Client: The target is a DUF6911 family protein from Pseudomonadota.

Target sequence: MKFLLSWVIEDKGGHTYSFNWDFLKNLLINLKNSRGSITLSIIDRETGITSLQTQAENNNYLLTLEDETEDEIDIKSYFNELGEQGQIEILGDYWDKRQVTNDYSMILDMFSQYYLTGDINRDYIK

Starting minibinder sequence: MRPLTQREQIALISLNRIVQRLIVEDPDVDEDDVVTLVRDYLASRGVTDPDVVAYIVAKMLEFFRLRKQ

Backbone model:
């Protein structure tokens, strides 16, 4: 698998094709008390999850993925059907609170799974 | 900005990924290229509210500026 890692944290952005887990983990740690986004993509893949992204502000996290089939590209998101209804602002946009989690450990775990295997547990992905 | 519709949210998420890829693949890309791409993509996805289009264009330009060295 060939990865592209892209980020914007506060007022700084970057990308790299060459990184290890510790580098990615440190970006996720830096996002924890900050605002921005981290995107991990598998760029030599034609089907399956081609990218995983988190967008964050004030320890509220969105998690989205791009799922490609032969016929379509589908955007899927973390969604807790049992969560509180309402809206919350993240990075200037309003989102359904059920799309948003404050569980940093889950976000870290999803990026770890994707980095190691190219897939994630989809129990809460819609 | 009002809450985006689901179609508008999906388009925004997709554009963020498309613009990231464009920045990486074409070091000569400029802001006019980004605006043209964003407007064309939004039209193709049925995102036509002028206030939303202007908002998403501005947001993608801000992202572009932070990502270009």
């Amino acid at each position: 698998m060939k990865f592209l890692l892209s980020w914007v944290i506060e007022d700084k952005g970057g990308h790299t094709y060459s990184f290890n887990w510790d580098f990615l983990k440190n970006l996720l740690i830096n996002l924890k008390n900050s605002r921005g986004s981290i995107t991990l993509s598998i760029i030599d893949r034609e089907t399956g999850i081609t990218s995983l992204q988190t967008q964050a502000e004030n320890n509220n996290y969105l998690l989205t993925l791009e799922d490609e089939t032969e016929d379509e590209i589908d955007i899927k998101s973390y969604f807790n059907e049992l969560g509180e209804q309402g809206q919350i602002e993240i990075l200037g946009d309003y989102w359904d609170k059920r799309q948003v989690t404050n569980d940093y450990s889950m976000i870290l775990d999803m990026f770890s799974q994707y980095y190691l295997t190219g897939d994630i547990n989809r129990d809460y992905i819609k | 900005m009002r809450p985006l519709t689901q179609r508008e949210q999906i388009a925004l998420i997709s554009l963020n990924r498309i613009v990231q890829r464009l920045i990486v693949e074409d070091p000569d890309v400029d802001e006019d290229d980004v605006v043209t791409l964003v407007r064309d993509y939004l039209a193709s996805r049925g995102v036509t509210d002028p206030d939303v289009v202007a908002y998403i264009v501005a947001k993608m330009l801000e992202f572009f500026r932070l990502r270009k060295q």

Consultant: All structures and binding effects here are computed rather than measured, so they may be mistaken.

Client: What do L66I and R67L do to the starting binder?

Consultant: Together they are predicted to boost binding greatly. Both positions stay against target V8, while I66 trades target D11 for K12, and L67 gives up a hydrogen bond to target H15 and touches G14. The new side chains may fit this patch better, though neither can be credited alone. This variant becomes the template, the design that mutations are added to.

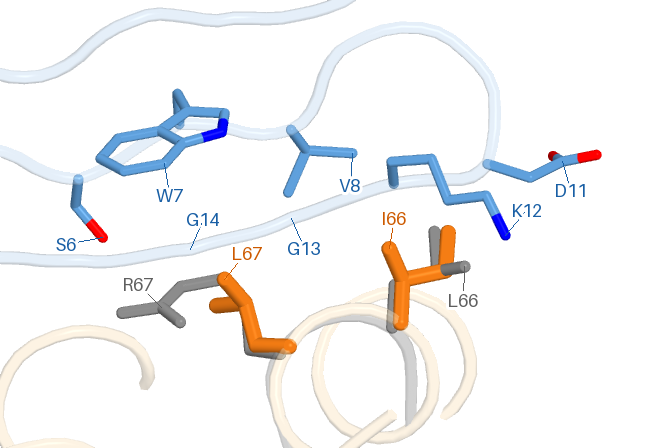
R67L and L66I near target V8 and D11 to G14, with old side chains gray, new ones orange and target residues blue. In every panel, a dashed line is a polar contact in that particular model; a bond that most other predictions lack is treated as absent in the text.

Client: What about N16V, R17K and L67R?

Consultant: That variant is expected to be a much weaker binder, and it has no reliable pose. In the template, binder N16 hydrogen-bonds to target Q53, and binder R17 to target S51 and T64. Valine's side chain cannot make such bonds, which may contribute.

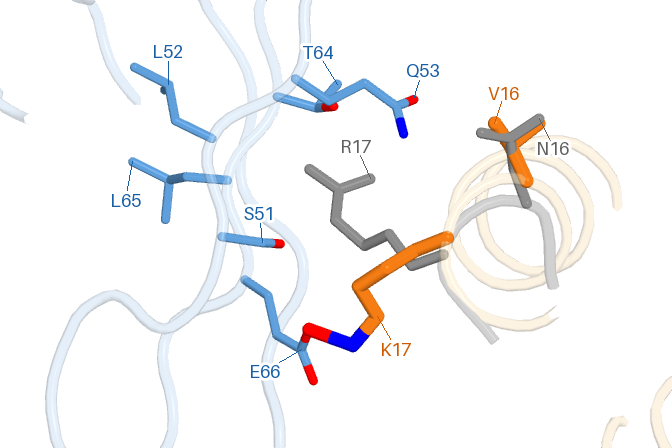
R17K and N16V beside target S51, Q53, T64 and E66.

Client: How do F63V and I66S fare?

Consultant: They are predicted to diminish binding sharply. V63 loses phenylalanine's contact with target V8, while S66 still touches V8 and adds hydrogen bonds to the target backbone at D11 and G13. Those bonds may not make up for shrinking two nonpolar side chains at once.

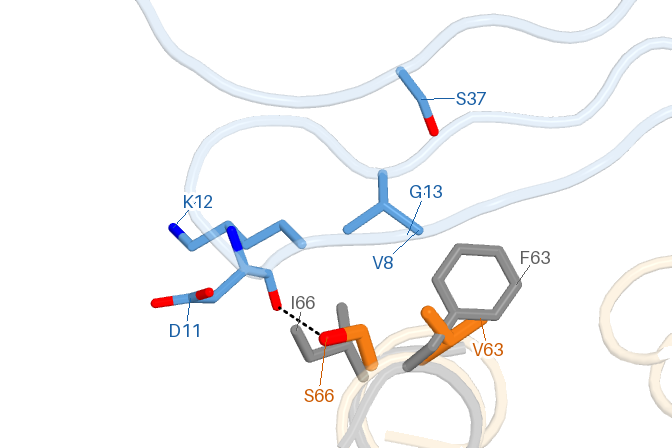
I66S and F63V with target V8, D11 and G13.

Client: And P3E, R21M and K59R?

Consultant: A much weaker binder is expected. E3 hydrogen-bonds to target Q87 but loses proline's contact with target Y94. M21 still meets target I43, and R59 keeps lysine's links to target L91 and D93. Elsewhere, binder N16 loses its bond to target Q53 and binder L67 leaves target G13, suggesting a shifted fit.

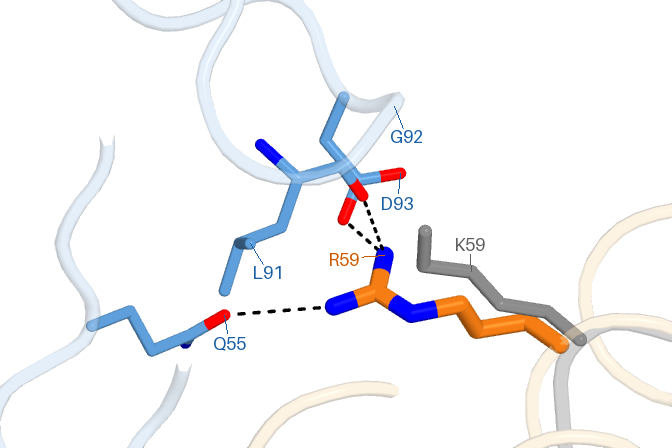
K59R beside target L91, G92 and D93.

Client: What happens with I10T, R17T and L67W?

Consultant: Predicted binding diminishes steeply. T10 still touches target I75, and W67 lies against target S6 and V8, bonding to the W7 backbone. T17, however, only grazes the area where arginine bonds to target S51 and T64. Lost reach is a plausible cause, though it isn't isolated.

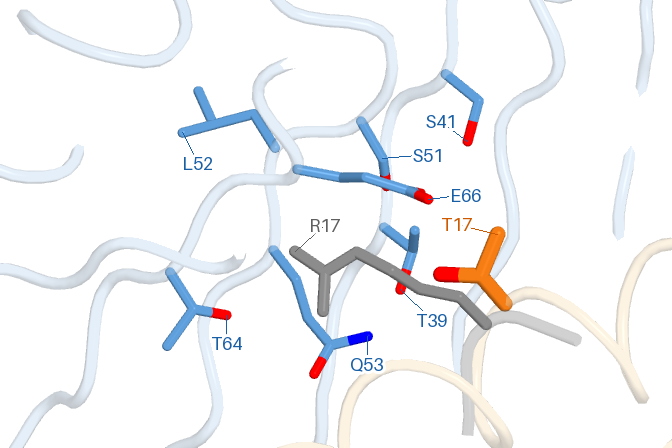
R17T among target S51, Q53, T64 and E66.

Client: Suppose we use I10M and L67M?

Consultant: Binding is predicted to stay about the same, so the template stands. M10 rests on target I75 as isoleucine does, and M67 keeps target V8 and G13 while exchanging G14 for H15. Flexible, nonpolar methionine seems an adequate substitute at both sites.

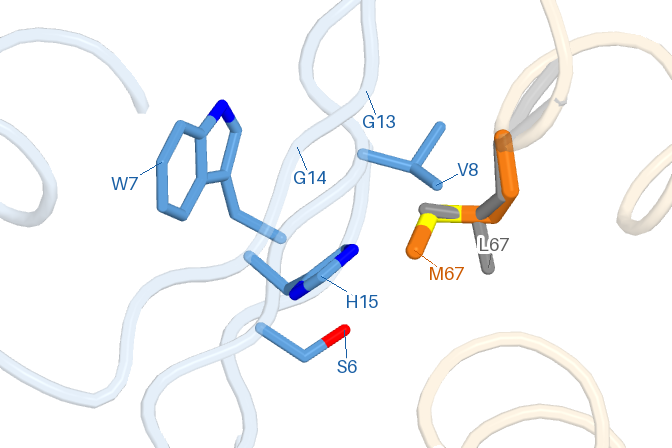
L67M near target V8, G13, G14 and H15.

Client: What of M1F, N16T and K59H?

Consultant: These are predicted to diminish binding heavily, with no dependable pose to inspect. In the template, binder M1 only brushes target Y94, but binder N16 bonds to target Q53, and binder K59 bonds to the target's L91 backbone and forms a salt bridge with D93. Histidine, shorter and mostly uncharged, probably replaces that lysine poorly.

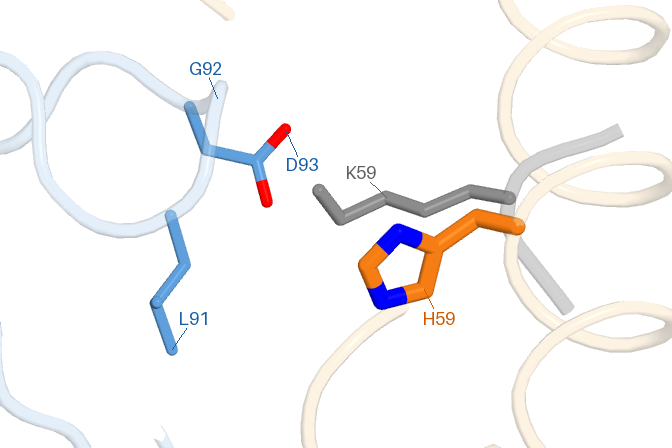
K59H with target L91, G92 and D93.

Client: How about Q9W with S14F?

Consultant: The pair is expected to make a far weaker binder, and its placement is uncertain. Binder Q9 ordinarily bonds to the target's Y94 backbone and lies against W95, while binder S14 scarcely reaches target I75. Two large rings may crowd this area.

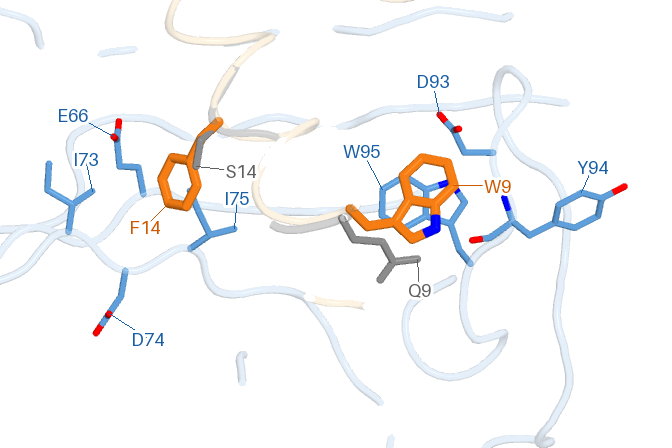
Q9W and S14F, laid onto the template's pose, near target I75, Y94 and W95.

Client: And Q9W with R21T?

Consultant: This too is predicted to diminish binding greatly. W9 touches target W95 but lacks the Y94 bond, and T21 loses arginine's contact with target I43. Binder R17 gains a salt bridge to target E66 but loses contacts with S51, Q53 and the T64 backbone. Tryptophan is a suspect in both variants, though neither tests it alone.

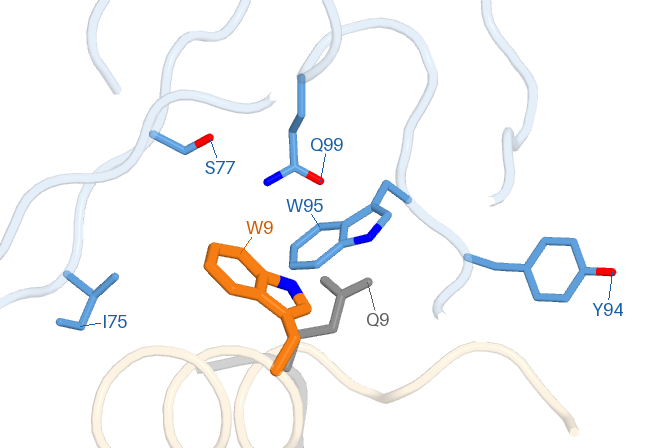
Q9W beside target Y94, W95 and Q99.

Client: What does F63L do by itself?

Consultant: Little change in binding is expected, and it isn't kept. Leucine only skims target V8, where phenylalanine makes fuller contact, so the ring appears dispensable.

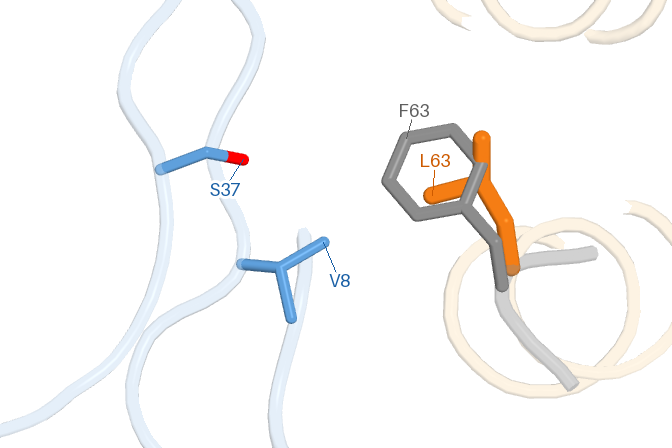
F63L near target V8 and S37.

Client: What about V24A?

Consultant: It is predicted to boost binding. Alanine keeps valine's contacts with target L4, H15 and Y17, and its backbone gains a hydrogen bond to Y17. The smaller side chain may let the binder's first helix settle closer. V24A joins L66I and R67L in the template.

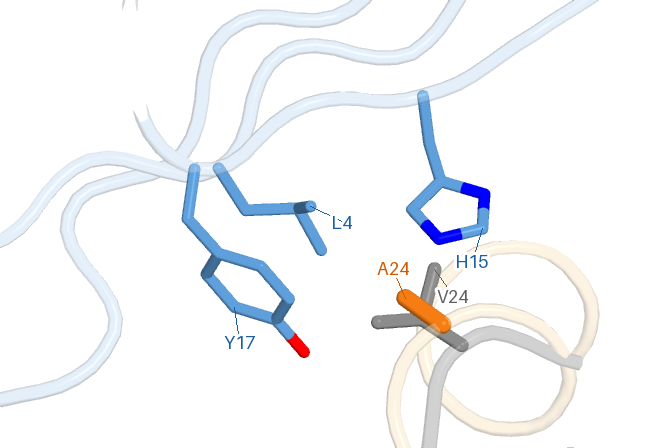
V24A against target L4, H15 and Y17.

Client: How does I10K compare with that template?

Consultant: Predicted binding is essentially unchanged, so I10 stays. Lysine keeps the contact with target I75 and adds a salt bridge to target D74. Meanwhile binder R17 loses a bond to target Q53, and binder Q20 loses contact with target T39, perhaps cancelling any gain.

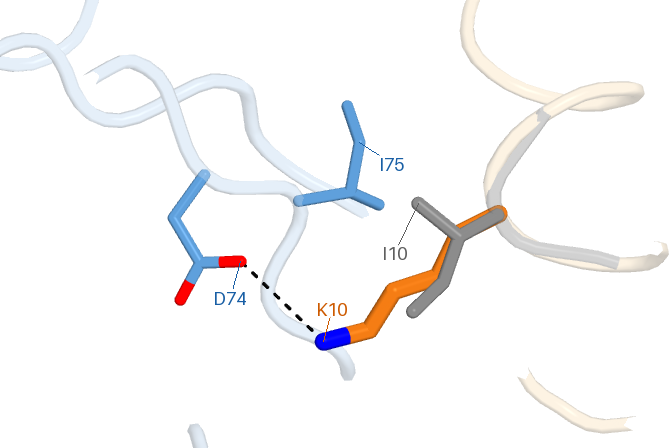
I10K beside target D74 and I75.

Client: What comes of Y55H, F63R and L67V?

Consultant: A stronger binder is expected. In the third helix, H55 keeps tyrosine's bond to target D93 but drops the one to G92. R63 still lies on target V8 and adds a hydrogen bond to S37, as suits a long chain with a polar tip. V67 retains only target G13.

In the first helix, binder L12 gains contact with target W95, and binder I13 and N16 add contacts with target Q53, while binder R17 loses its bonds to target S51 and Q53. The binder may be reseating itself, and no single mutation can claim the gain. All three enter the template.

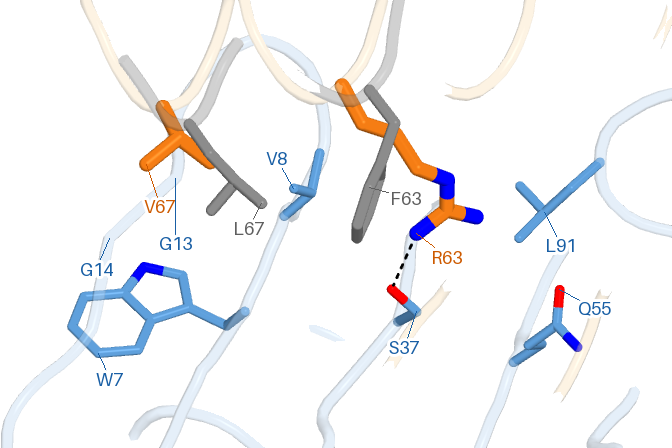
L67V and F63R with target V8, G13 and S37.

Client: And R21Q with I66V?

Consultant: They are predicted to leave binding much as it is, and neither is carried forward. V66 touches target V8, D11 and K12 just as isoleucine does. Q21 keeps target L4 but loses I43, while binder Q20 gains a bond to the target's W7 backbone, possibly an even trade.

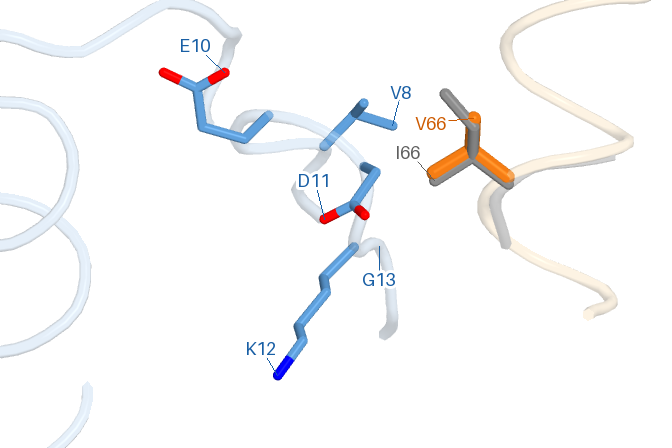
I66V near target V8, D11 and K12.

Client: What does Q20K do?

Consultant: This single mutation is predicted to diminish binding drastically. Binder Q20, in the first helix, rests against target S6, and the variant has no trustworthy pose. That modest contact doesn't explain so large an effect, though the site may not accommodate a longer, charged side chain.

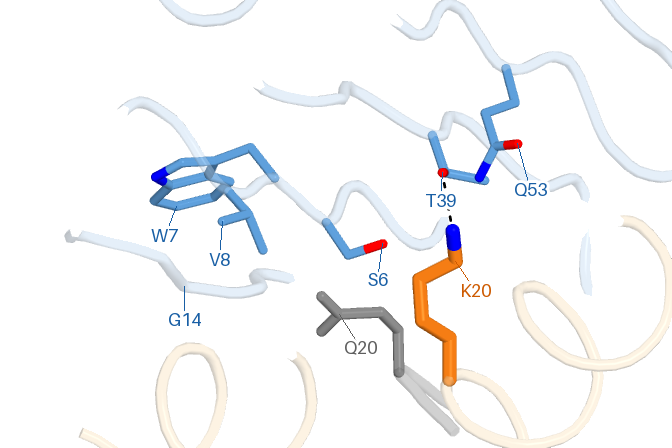
Q20K among target S6, W7, V8 and T39.

Client: How about I13V and R17K?

Consultant: The variant is expected to bind about equally well, so the template holds. V13 keeps target Q53, T64 and W95 but loses I75, and binder L12 slips off target W95. K17 preserves arginine's contact with target T39 and salt bridge to E66, suggesting that either long, positive side chain serves.

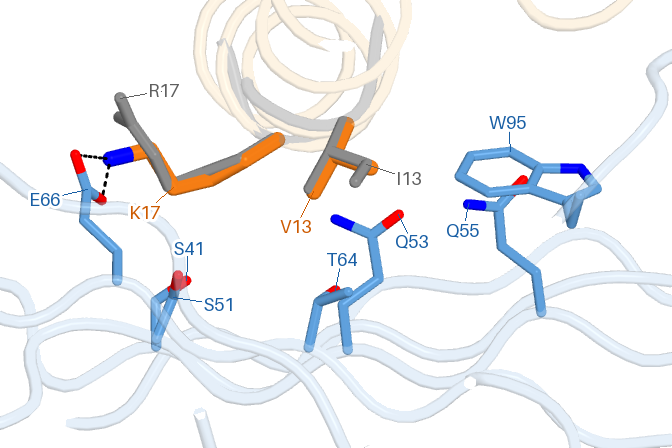
I13V and R17K with target Q53, T64, E66 and W95.

Client: And Q9N?

Consultant: No real change in binding is predicted, and Q9 stays. The shorter asparagine still touches target W95 but loses the bond to the target's Y94 backbone. Binder L12 also leaves target W95, and binder R63 loses its bond to target S37, so none of these lost contacts looks essential.

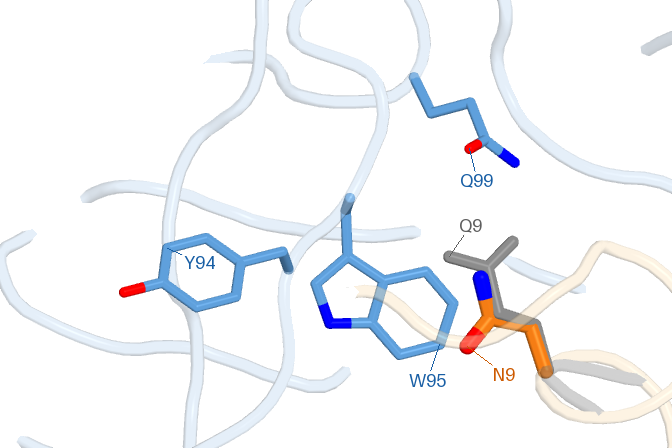
Q9N beside target Y94, W95 and Q99.

Client: Which design is best overall?

Consultant: The template carrying V24A, Y55H, F63R, L66I and R67V relative to the start. It is expected to be a much stronger binder than the starting design, and its interface is modelled with confidence.

Final sequence: MRPLTQREQIALISLNRIVQRLIAEDPDVDEDDVVTLVRDYLASRGVTDPDVVAHIVAKMLERFRIVKQ

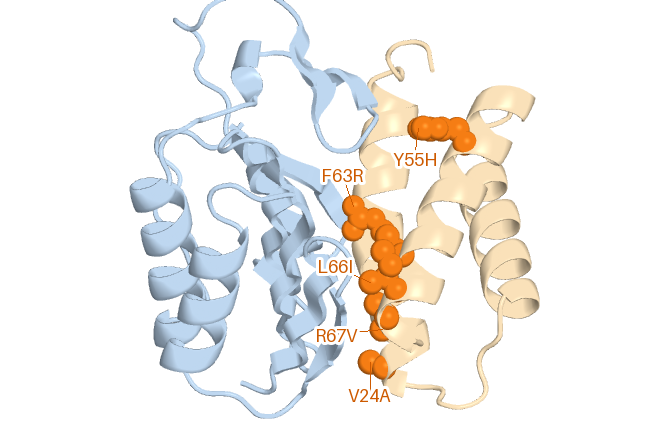
The final complex, with the target pale blue, the binder pale orange and side chains that differ from the start as orange spheres.

Client: So what does this target want from a binder?

Consultant: The predictions favor two helices laid across its strands. On the binder's first helix, that means nonpolar contact from positions 10 and 13 around target I75 and W95, an amide at 9 beside target W95, and a long, positive side chain at 17 for target E66. Asparagine at 16 suits target Q53, though it is never changed alone. The clearest preferences are glutamine over lysine at 20 and alanine over valine at 24.

On the third helix, they favor a hydrogen-bonding residue at 55 and lysine at 59, both facing target D93, and a branched nonpolar residue at 66 against target V8. Binder positions 63 and 67 accept several side chains, with arginine and valine doing best alongside H55.

They argue against lysine at 20 and, less certainly because the mutations come in groups, against tryptophan at 9, valine or threonine at 16, threonine at 17, replacing K59, or pairing valine at 63 with serine at 66.